Q: How does a helical binder hold a surface where greasy side chains lie among charged ones, given that burying the first can strip water from the second? The target is a DUF1284 domain-containing protein from Candidatus Methanoperedenaceae, and the binder is a 91-residue minibinder.

Target sequence: MIPKLRGHHLICLHFFKGEGYSEEFIKNIYNVLKNQKMKVADGADDICTKCPNLVEGKCASREYSDEDIRAQDTEALRLLELEPGMVVGWQNIAEMLPPILDEWRARFCNECKYSKVCFG

Starting binder: NEEEEEERRADIFADLFSIFIRIIRRTYGPDSDKGRFKWRAFRRYMHEAKSPQEFADLMLSSFLKKFGDEEAVAELKKAFEEYLEEVEKEN

Folding the sequences together gives this model.
Amino acid sequence: MIPKLRGHHLICLHFFKGEGYSEEFIKNIYNVLKNQKMKVADGADDICTKCPNLVEGKCASREYSDEDIRAQDTEALRLLELEPGMVVGWQNIAEMLPPILDEWRARFCNECKYSKVCFG
Amino acid sequence: NEEEEEERRADIFADLFSIFIRIIRRTYGPDSDKGRFKWRAFRRYMHEAKSPQEFADLMLSSFLKKFGDEEAVAELKKAFEEYLEEVEKEN
Repeated sequence: MIPKLRGHHLICLHFFKGEGYSEEFIKNIYNVLKNQKMKVADGADDICTKCPNLVEGKCASREYSDEDIRAQDTEALRLLELEPGMVVGWQNIAEMLPPILDEWRARFCNECKYSKVCFG
Repeated sequence: NEEEEEERRADIFADLFSIFIRIIRRTYGPDSDKGRFKWRAFRRYMHEAKSPQEFADLMLSSFLKKFGDEEAVAELKKAFEEYLEEVEKEN
């Protein structure tokens, strides 16, 4: 089965260093990342199903609204030139990151609490 | 079932795209106009193609129309045919 990943997860999880909300959440991420291909999701994805902040299909974190996260997803997909429903190789996405990463980091990573973990 | 067949087809399309990217970027480099060929050029064909062969044909014709590179298209066609034959044997 091909796991589903929302827009910002398609970028950010390439830099995942094992930090997250819970051991179950972190373990789920590692299991998803064992796969060679991912399906582009619209909204909550296979990472979100183990997130303690998921309420009625929406992310309700203390730091970000569902609308904020969906806006990040939209920009991630625009930069990657992908759309929901596509199946794409995980390594093919990795190879497409360098030309867009400076813009992504400038817009979304400067105030992210995980920025030092991902890029430090 | 239909859901499994759709997932299998999408899986094969992703493999064909990966083969295309690997060969073109290895042959011409990621900084060439051919190596920077965007996902967008093939994105609609992933939705429109009714078979893996049709998707492969659309990728090749789109690339040939854009760049006129018959030698690259021939190499890609051979790689796609070899991949699709391997997929058929596993069924």

A: It has to match both shape and charge, here using its first two helices. All the structures and binding effects we discuss are computed predictions, not measurements.

Q: The first design makes R40V and R43D in helix 2. Binder R40 forms a salt bridge with target E81, and R43 rests on target M86. How is it predicted to fare against the starting parent?

A: Far worse, with no reliable pose. Removing positive charges and adding a negative one probably suits this acidic stretch poorly, though the mutations cannot be judged separately.

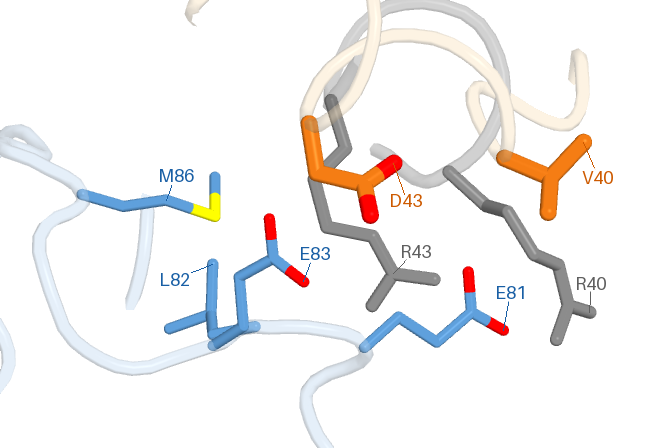
R40V and R43D are overlaid on the parent's pose near target E81, E83 and M86, with old side chains gray, new ones orange and target residues blue. Here and below, any dashes link polar atoms that lie close in one sampled model; some don't hold up in repeat predictions, and the text doesn't count them.

Q: Do A10G and K38R cost us anything? Binder A10, in helix 1, touches target V87, while K38, in helix 2, has no steady partner.

A: Yes, predicted binding drops sharply, and no dependable pose emerges. Glycine removes the methyl group against V87 and tends to loosen helices, making it the likelier cause.

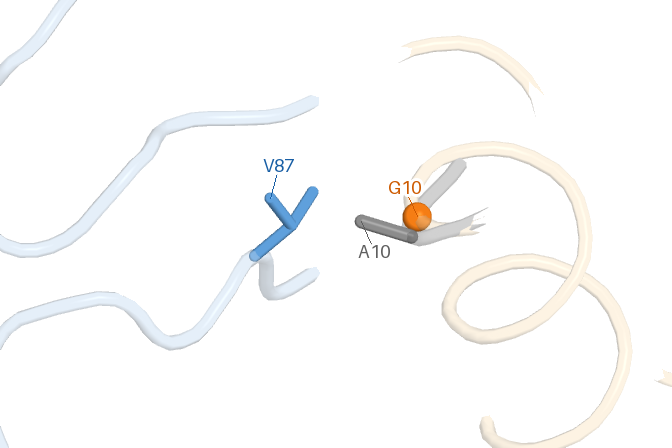
A10G is overlaid on the parent's pose beside target V87.

Q: What happens with R25H and R43K? Binder R25, in helix 1, grazes target E95, and R43 lies on M86.

A: Predicted binding is roughly unchanged, so the parent stays. H25 still grazes E95, and K43 still lies on M86. Lysine keeps arginine's positive charge and long hydrocarbon stem, which may be what this position needs.

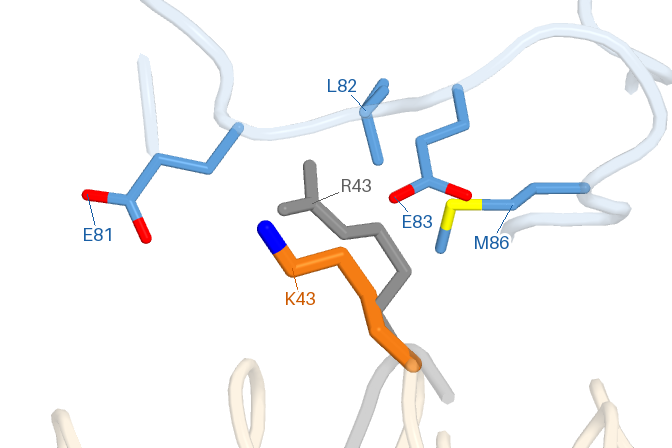
R43K is shown with target E81, E83 and M86.

Q: Would A10L and H47K hurt the grip? Binder A10 touches target V87, and H47, in helix 2, hydrogen-bonds to target E83.

A: No, they are predicted to improve it, and this design becomes the parent. L10 offers V87 more nonpolar surface, while K47 forms a salt bridge with E83. Either could account for the gain.

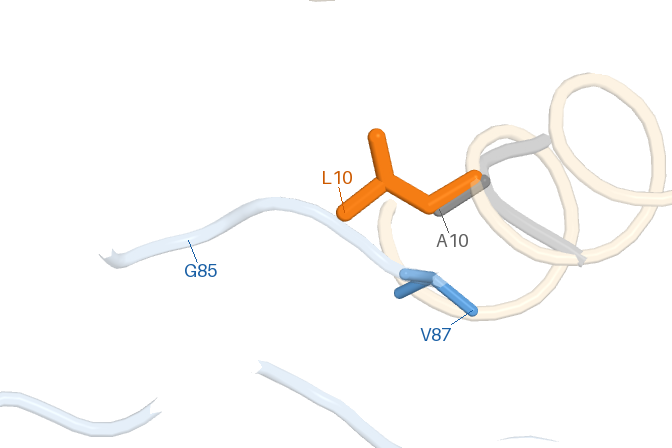
A10L is shown with target G85 and V87.

Q: How does a design with A14I and R43Y compare? Binder A14, in helix 1, nestles against target K37 and V87. In this parent, R43 contacts M86 and forms a salt bridge with E83.

A: It is predicted to fare worse. I14 touches K37 and G89, and Y43 keeps M86 but loses E83. The binder shifts, pulling its E7 and D11 off target I2, and L10 off V87. Crowding at 14 and the missing charge at 43 are both plausible causes.

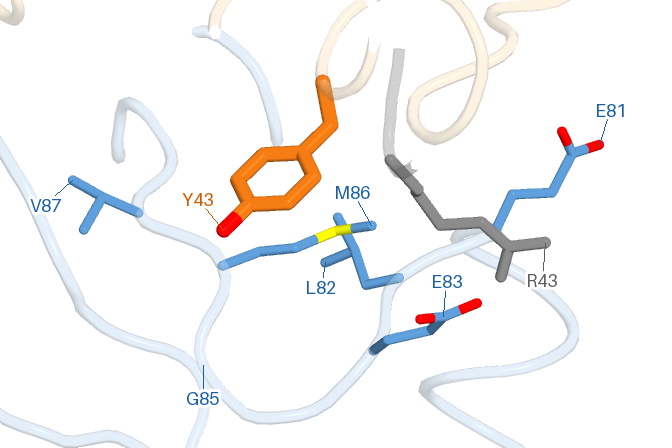
R43Y is shown with target E81, E83 and M86.

Q: Is there a price for D15A and R40L? Binder D15, in helix 1, forms a salt bridge with target K37, while R40 now only brushes E81.

A: Yes, a large predicted loss, with no trustworthy pose. Alanine cannot pair with K37, and leucine offers no charge to the acidic loop, so weaker electrostatic attraction is a reasonable inference.

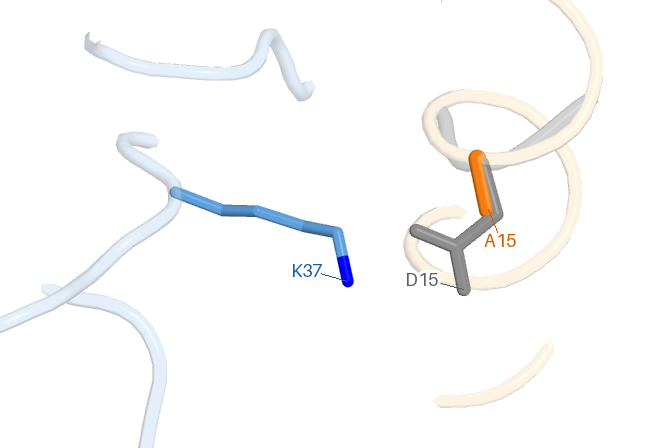
D15A is overlaid on the parent's pose beside target K37.

Q: What if we make D11S alone? Binder D11, in helix 1, contacts target I2 and K37, forming a salt bridge with the latter.

A: Predicted binding improves, and S11 is carried forward. It hydrogen-bonds to K37, including through a backbone contact. Binder R25 settles against E95, while A14 loses touch with K37. A small neutral residue may be cheaper to bury here, especially with D15 already balancing the lysine.

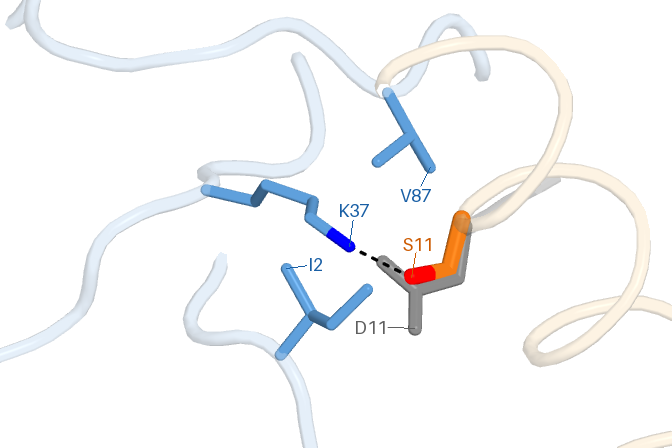
D11S is shown with target I2, K37 and V87.

Q: Would E7V and W39V weaken the hold? Binder E7, in helix 1, leans on target I2. W39, in helix 2, covers target L82, V88 and M96.

A: Yes, severely in the prediction, and no convincing pose remains. Valine is probably too short to cover that hydrophobic patch, and it favors helices less than glutamate does, so both mutations may contribute.

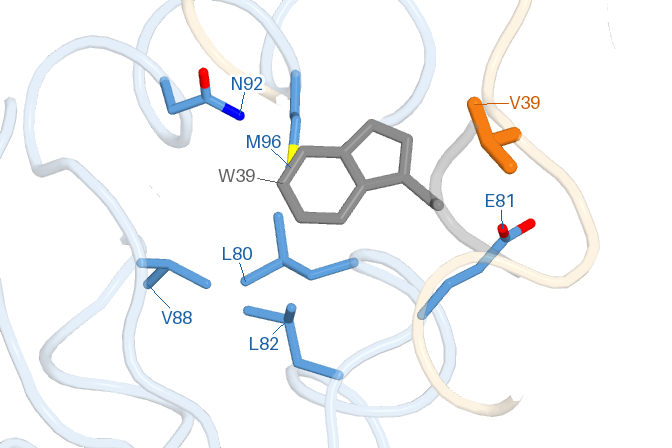
W39V is shown with target L82, V88, N92 and M96.

Q: How do E7D and K47Q fare against the parent? Binder E7 touches target I2, and K47 pairs with E83.

A: About equally in the prediction, so neither is kept. D7 finds a salt bridge with target K39, Q47 hydrogen-bonds to E83, and binder A14 regains K37. The changes may offset each other, or both positions may simply be tolerant.

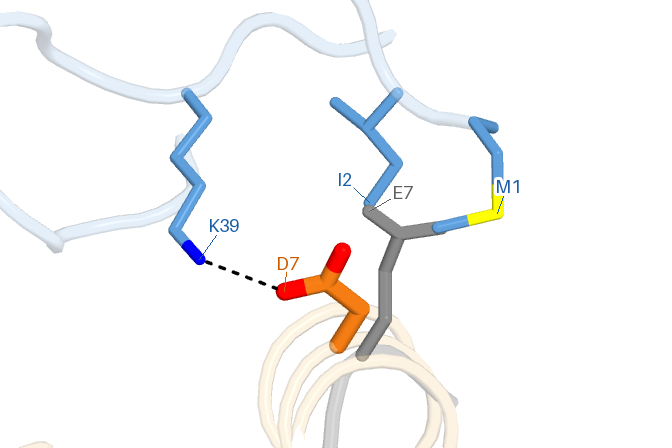
E7D is shown with target M1, I2 and K39.

Q: Do we give anything up with D15Q and M46V? Binder D15 pairs with target K37, and M46, in helix 2, lies against M86.

A: Yes, predicted binding falls steeply, without a reliable pose. Glutamine lacks the charge for K37, and valine lacks methionine's reach. This echoes the design containing D15A, though both carry another mutation.

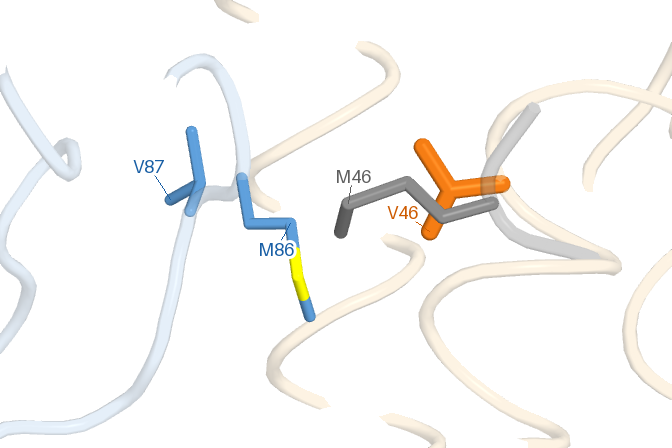
M46V is overlaid on the parent's pose near target M86 and V87.

Q: Where do S18Q and R25N leave us? In helix 1, binder S18 hydrogen-bonds to target N92, and R25 rests on E95.

A: Predicted binding gets weaker. Q18 and N25 merely skim those partners. Glutamine may be too long to reproduce serine's bond, and asparagine too short to lie along E95.

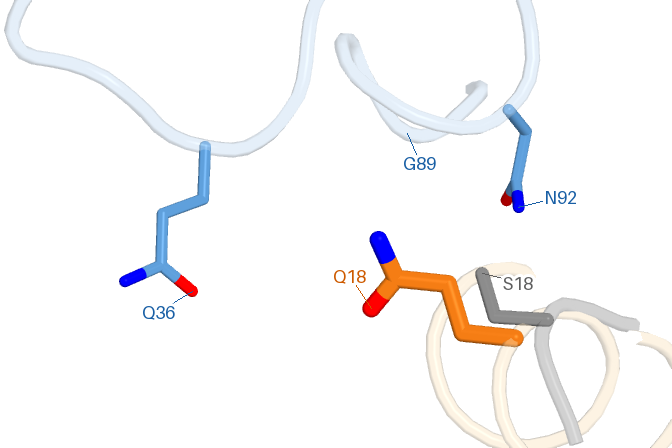
S18Q is shown with target Q36, G89 and N92.

Q: Would I21M and W39M harm binding? Binder I21, in helix 1, contacts target N92, and W39 covers L82, V88 and M96.

A: No, binding is expected to strengthen, making this the parent. M21 reaches both N92 and E95. M39 keeps L82 and M96 and trades V88 for E81. Binder R40 also settles onto E81, although S11 loses its backbone bond to K37. Long, flexible methionines may mold to this surface better, but neither can take sole credit.

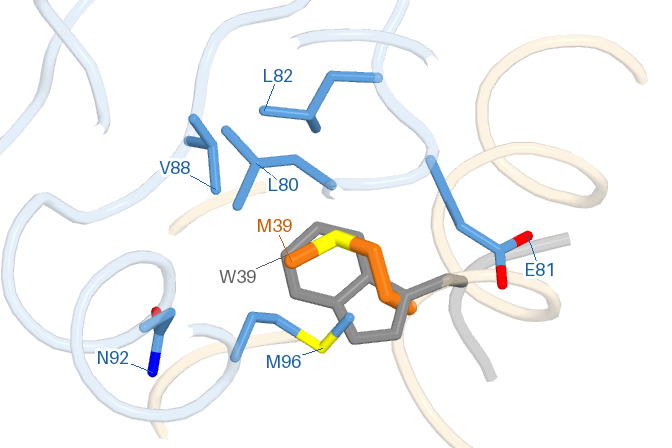
W39M is shown with target E81, L82, V88 and M96.

Q: How does F17G with M46Q compare? Binder F17, in helix 1, presses on target N92, and M46 on M86.

A: It is predicted to bind less well. G17 hardly reaches N92. Q46 retains M86 and adds a hydrogen bond to the backbone of V87, which binder F42 now touches too. Losing the ring and putting glycine in a helix probably outweigh those additions.

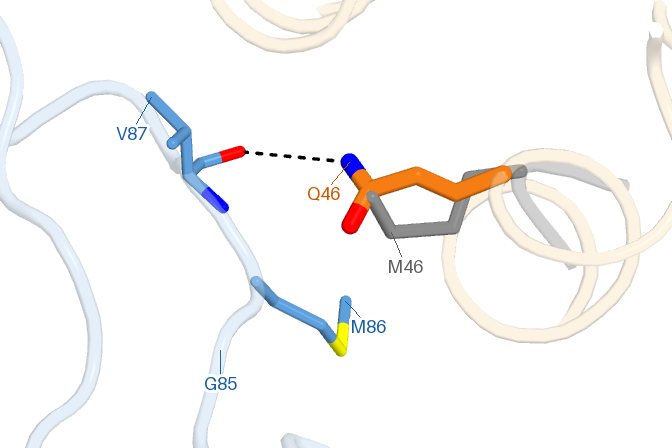
M46Q is shown with target G85, M86 and V87.

Q: Do S18I and F42D cost anything? Binder S18 bonds to target N92, and F42, in helix 2, sits on target M86 and V88.

A: Yes, a great deal of predicted binding. I18 contacts K37 and G89 instead of N92, D42 has no stable partner, and binder M39 leaves E81, L82 and M96. New contacts, including binder E7 with target K39 and binder A41 with target E81, do not compensate. The hydrophobic contacts of helix 2 seem to come apart.

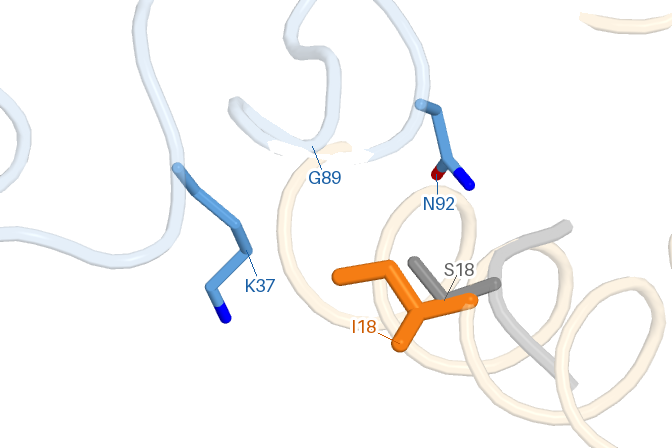
S18I is shown with target K37, G89 and N92.

Q: What happens with F42D by itself, replacing that same ring on M86 and V88?

A: Predicted binding is again far weaker. D42 finds no lasting contact, binder M39 leaves E81 and L82, and R43 slips off E81. This mutation alone suffices for a large loss, probably because a short, charged side chain cannot cover a nonpolar surface. The effect of S18I remains unresolved.

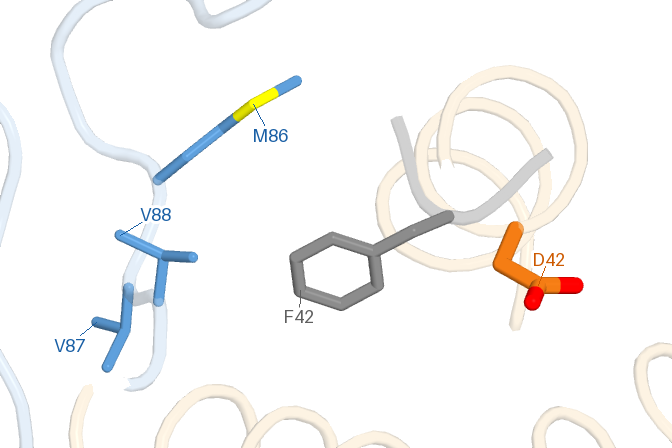
F42D is shown with target M86, V87 and V88.

Q: Would S18Q with R40H loosen the grip? Binder S18 hydrogen-bonds to target N92, and R40 lies along E81, forming a salt bridge.

A: Yes, the prediction is weaker binding. Q18 and H40 only brush those partners, and binder M39 loses L82. Both designs containing S18Q lose ground, which casts suspicion on it, but the shorter, mostly neutral histidine may also matter.

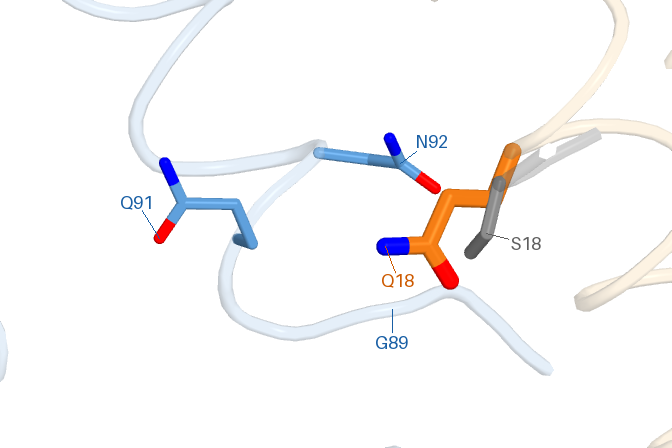
S18Q is shown with target G89, Q91 and N92.

Q: Which design is best overall?

A: The one carrying A10L, D11S, I21M, W39M and H47K. It is predicted to bind far better than the start, with a confidently modeled interface.

Final binder: NEEEEEERRLSIFADLFSIFMRIIRRTYGPDSDKGRFKMRAFRRYMKEAKSPQEFADLMLSSFLKKFGDEEAVAELKKAFEEYLEEVEKEN

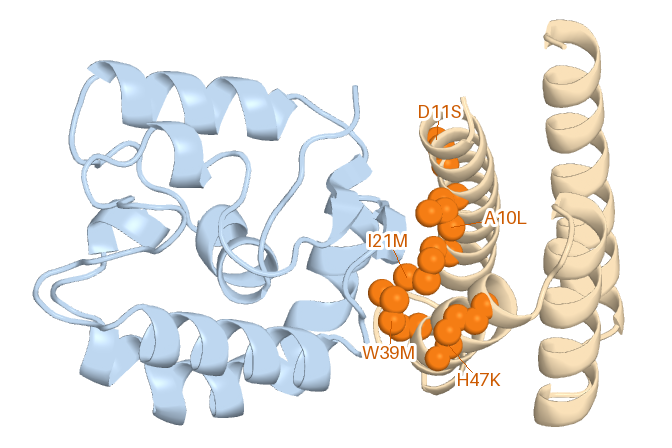
The final complex shows the target in pale blue, the binder in pale orange and side chains that differ from the start as orange spheres.

Q: What does this target want from a binder?

A: The predictions favor nonpolar contacts bordered by matching charges. On helix 2, that means binder F42 on target M86 and V88, a long hydrophobic residue such as M39 on L82 and M96, and M46 on M86. Positive side chains at binder 40 and 43 face the acidic loop holding target E81 and E83. K47 pairs with E83, though glutamine seems tolerated there.

On helix 1, they favor binder L10 on target V87 and, around target K37, a small neutral S11, a compact A14 and an acidic D15. Binder F17, S18 and M21 meet target N92, with S18 supplying a hydrogen bond, while M21 and R25 reach E95.

The clearest single lessons are serine over aspartate at 11 and avoiding aspartate at 42. More tentatively, since these come from paired mutations, the predictions disfavor glycine at 10 or 17, bulk at 14 or 18, valine at 39 or 46, and removing the charge at 15, 40 or 43.